# Charge and packing in a minibinder for a UPF0179 protein

This site asks a binder to satisfy opposite charges, nonpolar side chains and an exposed strand edge all at once. It belongs to UPF0179 protein DRJ33_06715 from a Candidatus Verstraetearchaeota archaeon. Structures and outcomes here are computed rather than measured, so every verdict on binding is a prediction from a modeled interface.

Target sequence: MTPMAKKVLTLIGVRQARVGYKFVFERLLPECKLCDLYQVCMESLEPGRVYVVIGVRDIFHSCPIHEKGVRVVEVQEAEVEATVKPQFAVEGGIITFNPIKCENANCPYASLCMPIGLRPGDKCKIVKVGERIKGSPCGLSLVRVLLQKV

Starting minibinder, 94 residues: MEEVVDKLIEALKKEGITFDFLEDALYQFTAEELELIYEALAKKYPDKLKKKKTKKDIILFSKASQVARPVLTSSQQKAIKEFFDELIKKKKNQ

The binder's segment from Val67 to Val71 makes backbone hydrogen bonds with target Glu26, Val24 and Lys22. Its fourth helix lies against target Leu29 and Ile65, while Glu23 and Asp24 of its second helix form salt bridges with target Arg15 and Arg18, respectively. Each variant is built from and compared with the reference, meaning the best design so far.

## The strand and the fourth helix

Arg69→Asn, in the binder's strand, is predicted to destabilize the complex and is set aside. Arg69 pairs its backbone with target Val24, rests against Val24 and Glu26, and forms a salt bridge with that glutamate. Asparagine is short and neutral, so it probably cannot replace the side-chain contacts, although the variant gives no reliable bound model to check.

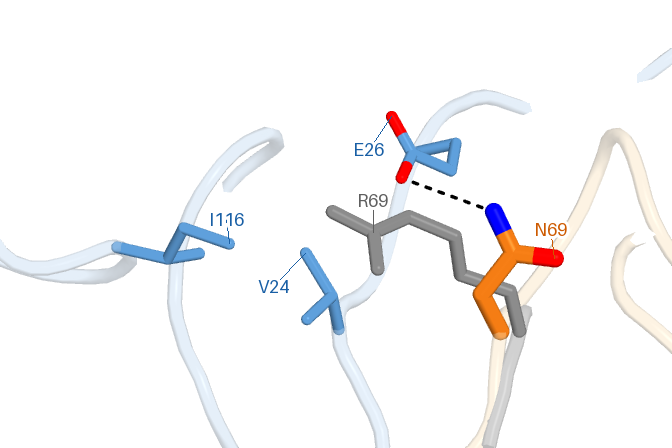
Binder Arg69→Asn near target Val24, Glu26 and Ile116, with the old side chain gray, the new one orange and target residues blue. Here and below, any dashes link polar atoms that lie close in one sampled model; the discussion ignores those that don't recur across predictions.

The variant Asp57→Lys, in the fourth helix, is predicted to stabilize the complex and becomes the reference. The aspartate sits close to target Glu67, acid against acid, whereas the lysine forms a salt bridge with it. Turning repulsion into attraction is the likely benefit. Elsewhere, binder Lys51 gives up its own bridge to Glu67, and binder Asp6 gains one with target Arg15.

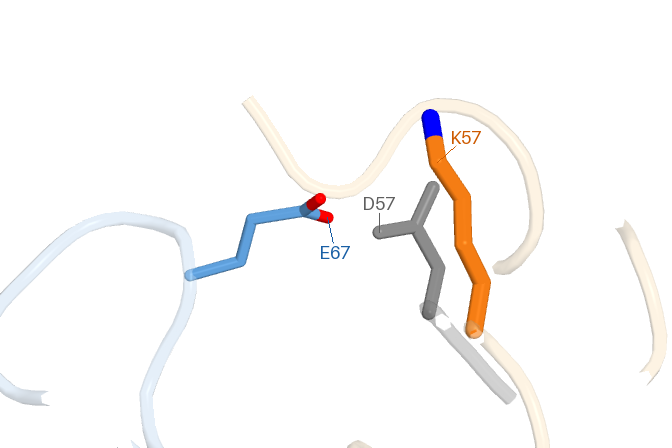
Binder Asp57→Lys beside target Glu67.

## Helical contacts at target Ile65 and Gln16

Leu60→Val, also in the fourth helix, leaves predicted stability about the same, so the reference stands. Leucine lies against target Ile65, while the shorter valine only grazes it and neighboring Pro64. Binder Lys63 picks up contact with Ile65, which may offset the loss.

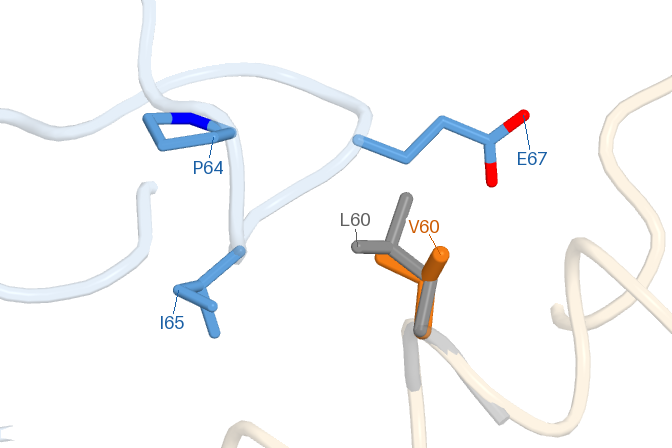
Binder Leu60→Val with target Pro64, Ile65 and Glu67.

In the second helix, Tyr27→Lys is predicted to make little difference and is not kept. Ring and lysine chain both rest on target Gln16, suggesting that this contact does not require an aromatic group. Binder Asp24 gains packing against target Tyr21, while binder Arg69 and Val71 lose theirs against target Glu26 and Val50, respectively.

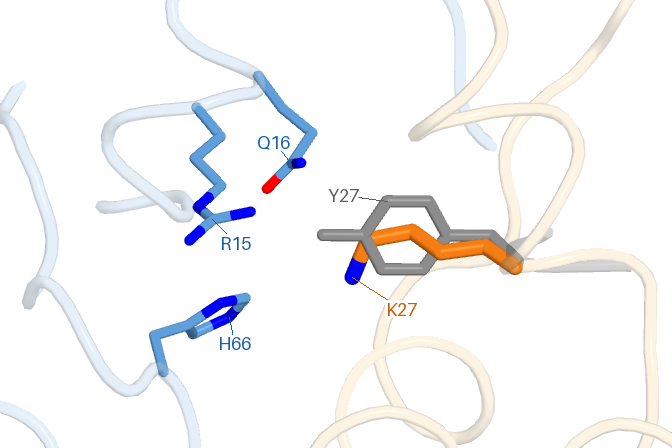
Binder Tyr27→Lys near target Arg15, Gln16 and His66.

With Leu60→Met, the complex is predicted to be about as stable as before, and the leucine stays. Methionine offers similar nonpolar bulk and keeps the contact with target Ile65. Binder Val71 again loses touch with target Val50, at no evident cost.

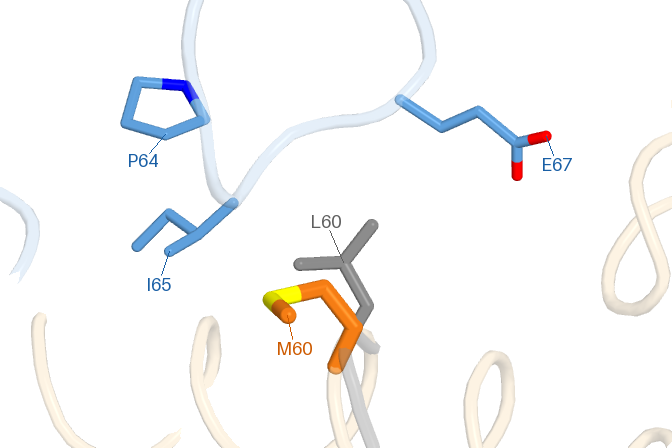
Binder Leu60→Met with target Pro64, Ile65 and Glu67.

Together, Tyr27→Phe/Leu60→Lys are predicted to stabilize the complex, and both enter the reference. Phenylalanine keeps the contact with target Gln16 without the hydroxyl. Lys60 still lies along target Ile65 and adds a hydrogen bond to the backbone of target Pro64, as suits a hydrocarbon chain ending in an amine. Binder Asp24 also gains packing on target Tyr21, and binder Ala64 on target Ile65. The hydrogen bond is a plausible contributor, but neither edit is tested alone, so the credit belongs to the pair.

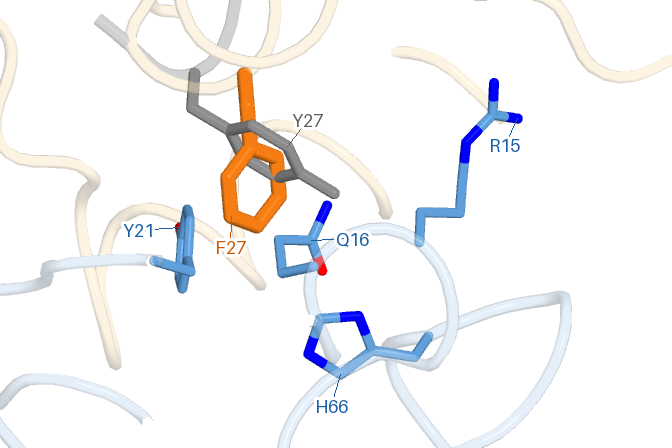
Binder Tyr27→Phe with target Arg15, Gln16, Tyr21 and His66.

## Around target Arg15 and Glu26

Glu23→Arg/Gln66→Ala is predicted to destabilize the complex severely, and the pair is dropped. In the reference, binder Glu23 lies against target Arg15 and forms a salt bridge with it, while Gln66, in the fourth helix, merely brushes target Glu26, Arg27 and Leu29. Setting arginine against arginine is the obvious suspect. However, the edits are not separated, and the variant cannot be placed on the target with confidence.

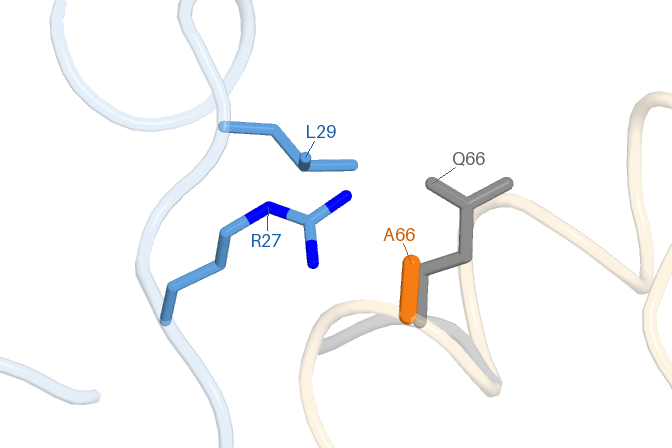
Binder Gln66→Ala beside target Arg27 and Leu29.

A large destabilization is also predicted for the strand variant Ala68→Ser/Arg69→Gln, which is discarded. Serine would bring a hydroxyl to where alanine meets the ring of target Phe23, and glutamine lacks the charge that pairs with target Glu26. Either could matter, and the bound arrangement is too uncertain to show which contacts survive.

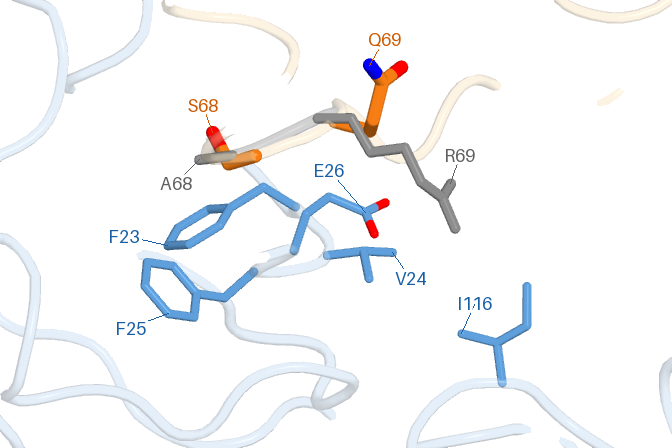
Binder Ala68→Ser/Arg69→Gln with target Phe23, Val24, Phe25 and Glu26.

Arg69→Met is predicted to destabilize the complex, so arginine remains. The backbone hydrogen bond to target Val24 persists, but the packing against Val24 and Glu26 disappears along with the salt bridge. Binder Ala64 also loses contact with target Ile65 and His66. A long, flexible side chain without the charge is apparently insufficient here.

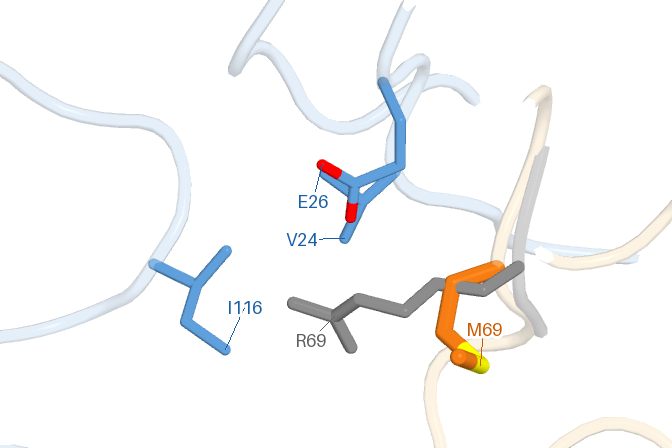
Binder Arg69→Met near target Val24, Glu26 and Ile116.

For Arg69→Asp, the prediction is a much less stable complex, and the reference is unchanged. No trustworthy bound geometry emerges, but aspartate would remove arginine's reach and put a negative charge near target Glu26. That reversing the charge fares worse than removing it with asparagine or methionine supports an electrostatic role for this position.

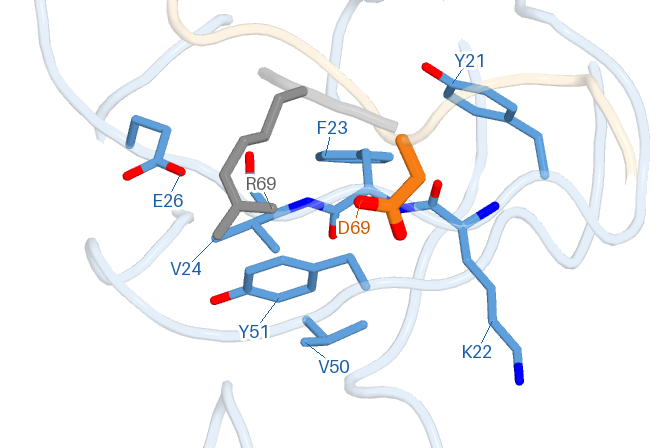
Binder Arg69→Asp, laid onto the earlier design's pose, with target residues including Lys22, Phe23, Val24 and Glu26.

## The alanines facing target His66 and Phe23

Ala64→Asn, in the fourth helix, is predicted to destabilize the complex and is not retained. Like alanine, asparagine touches target Ile65 and His66. Farther away, binder Glu2 gains a salt bridge with target Arg15 and a backbone hydrogen bond to target Glu67, and binder Lys60 bridges to that same glutamate. Binder Val5 loses its packing on target Arg15. The added polar contacts do not explain the outcome, though a larger side chain may fit poorly at position 64.

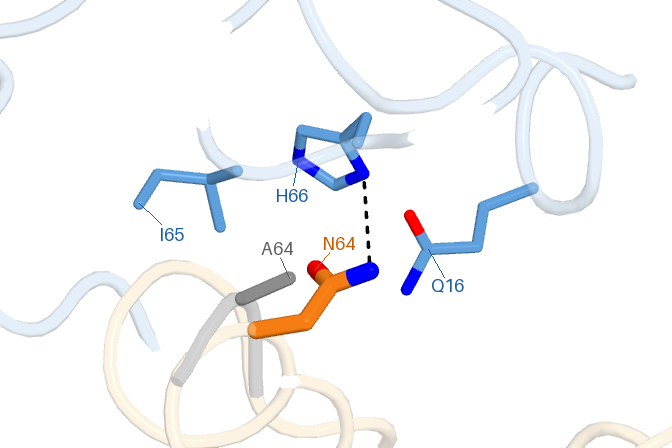
Binder Ala64→Asn with target Gln16, Ile65 and His66.

In the strand, Ala68→Tyr lowers the predicted stability of the complex and is set aside. Alanine touches only target Phe23, whereas tyrosine also reaches target Ile12 and Phe25 and hydrogen-bonds to the backbone of target Leu11. Meanwhile, binder Ala64 comes away from target Ile65 and His66. Accommodating the ring may disturb the seating of the adjacent helix.

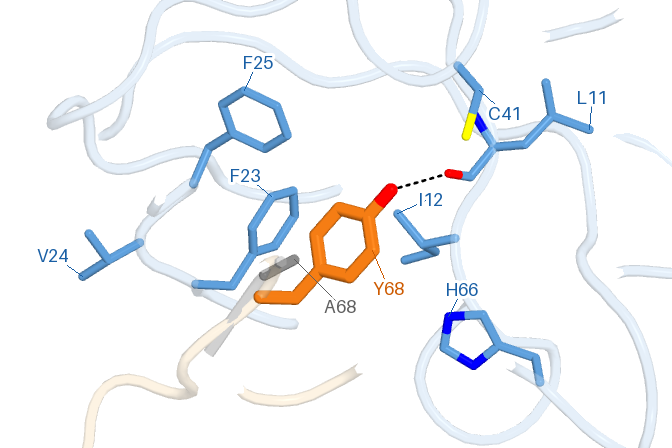
Binder Ala68→Tyr among target Leu11, Ile12, Phe23 and Phe25.

Destabilization is likewise predicted for Ala64→Leu, leaving the reference in place. Leucine meets the same target residues as alanine, Ile65 and His66, so the contacts give no explanation. Since nonpolar leucine and polar asparagine both fall short, size seems a likelier cause than polarity.

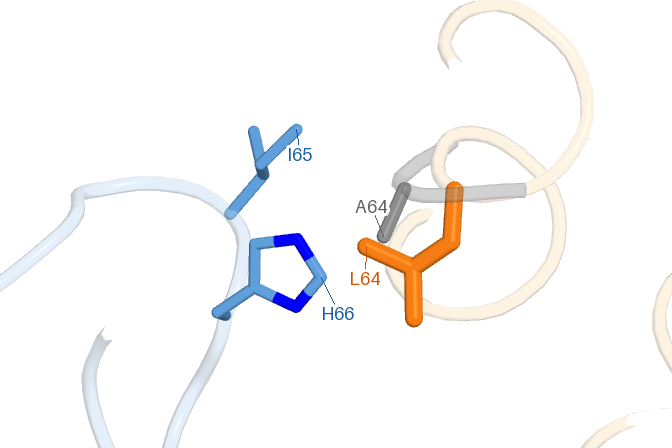
Binder Ala64→Leu beside target Ile65 and His66.

The variant Ala64→Met is predicted to destabilize the complex too, and alanine is kept. Methionine touches target His66 but no longer Ile65. Even a flexible side chain seems hard to accommodate, consistent with a helix that approaches this target loop closely.

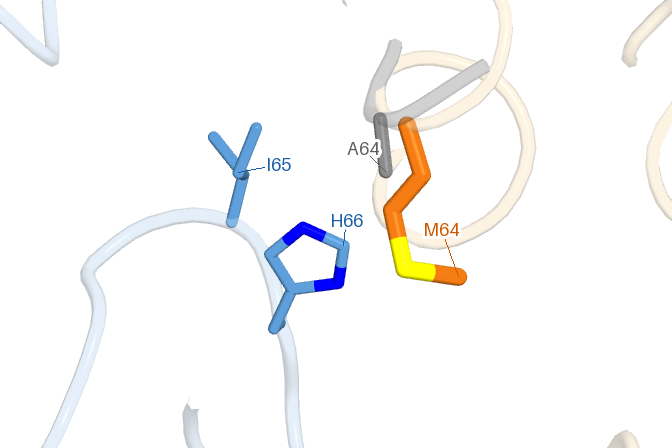
Binder Ala64→Met beside target Ile65 and His66.

## The binder's N-terminal loop

Glu3→Asp is predicted to stabilize the complex greatly and gives the new reference. Glutamate forms a salt bridge with target Arg15 and rests on target Lys68, but also lies near the like charge of target Glu67. Aspartate, one methylene shorter, keeps the favorable contacts, adds a salt bridge to Lys68 and no longer sits close to Glu67. Better placement of the same charge probably accounts for the gain, which comes even though binder Ala64 loses contact with target Ile65.

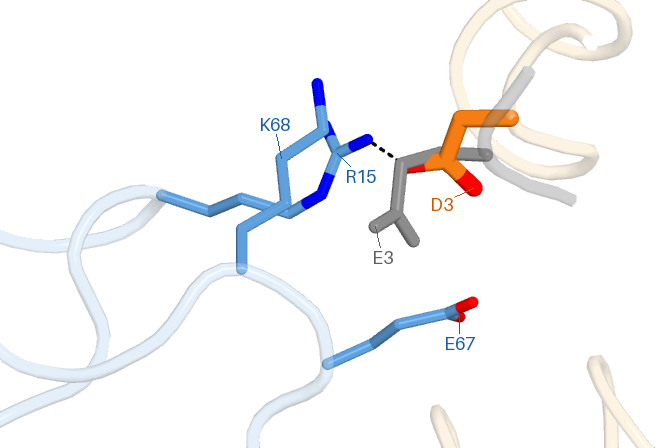
Binder Glu3→Asp with target Arg15, Glu67 and Lys68.

## The whole interface

The best design overall carries Glu3→Asp/Tyr27→Phe/Asp57→Lys/Leu60→Lys. Its interface is modeled with confidence, and its complex is predicted to be far more stable than the starting one.

Final sequence: MEDVVDKLIEALKKEGITFDFLEDALFQFTAEELELIYEALAKKYPDKLKKKKTKKKIIKFSKASQVARPVLTSSQQKAIKEFFDELIKKKKNQ

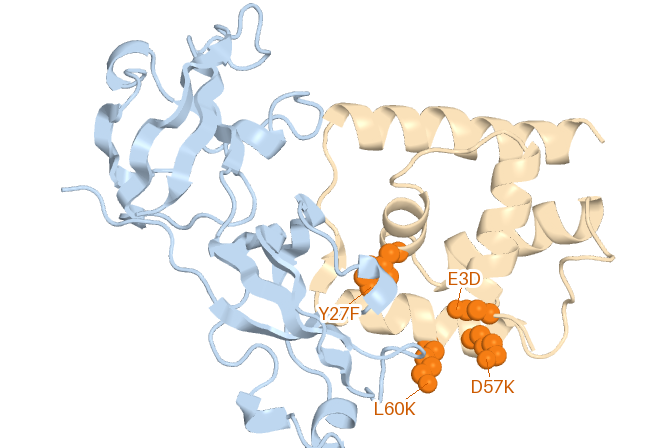
The final complex, with the target pale blue, the binder pale orange and side chains that differ from the start as orange spheres.

The predictions favor a binder that pairs with the target's strand edge and matches the surrounding charges locally. That means arginine at binder position 69 for target Glu26, lysine at 57 for target Glu67, and a short acid at 3 for target Arg15 and Lys68. Binder Asp6, Glu23 and Asp24 supply further acids for the target's basic residues, and binder Lys63 pairs with target Glu31, though none of these is tested alone.

For packing, the predictions favor alanine at binder positions 64 and 68, against target His66 and Phe23. Binder positions 27 and 60 are more tolerant, with phenylalanine and lysine together faring best among the options tried. The models argue against removing or reversing the charge of binder Arg69, bringing like charges together, and enlarging either alanine, even when the larger residue makes more contacts.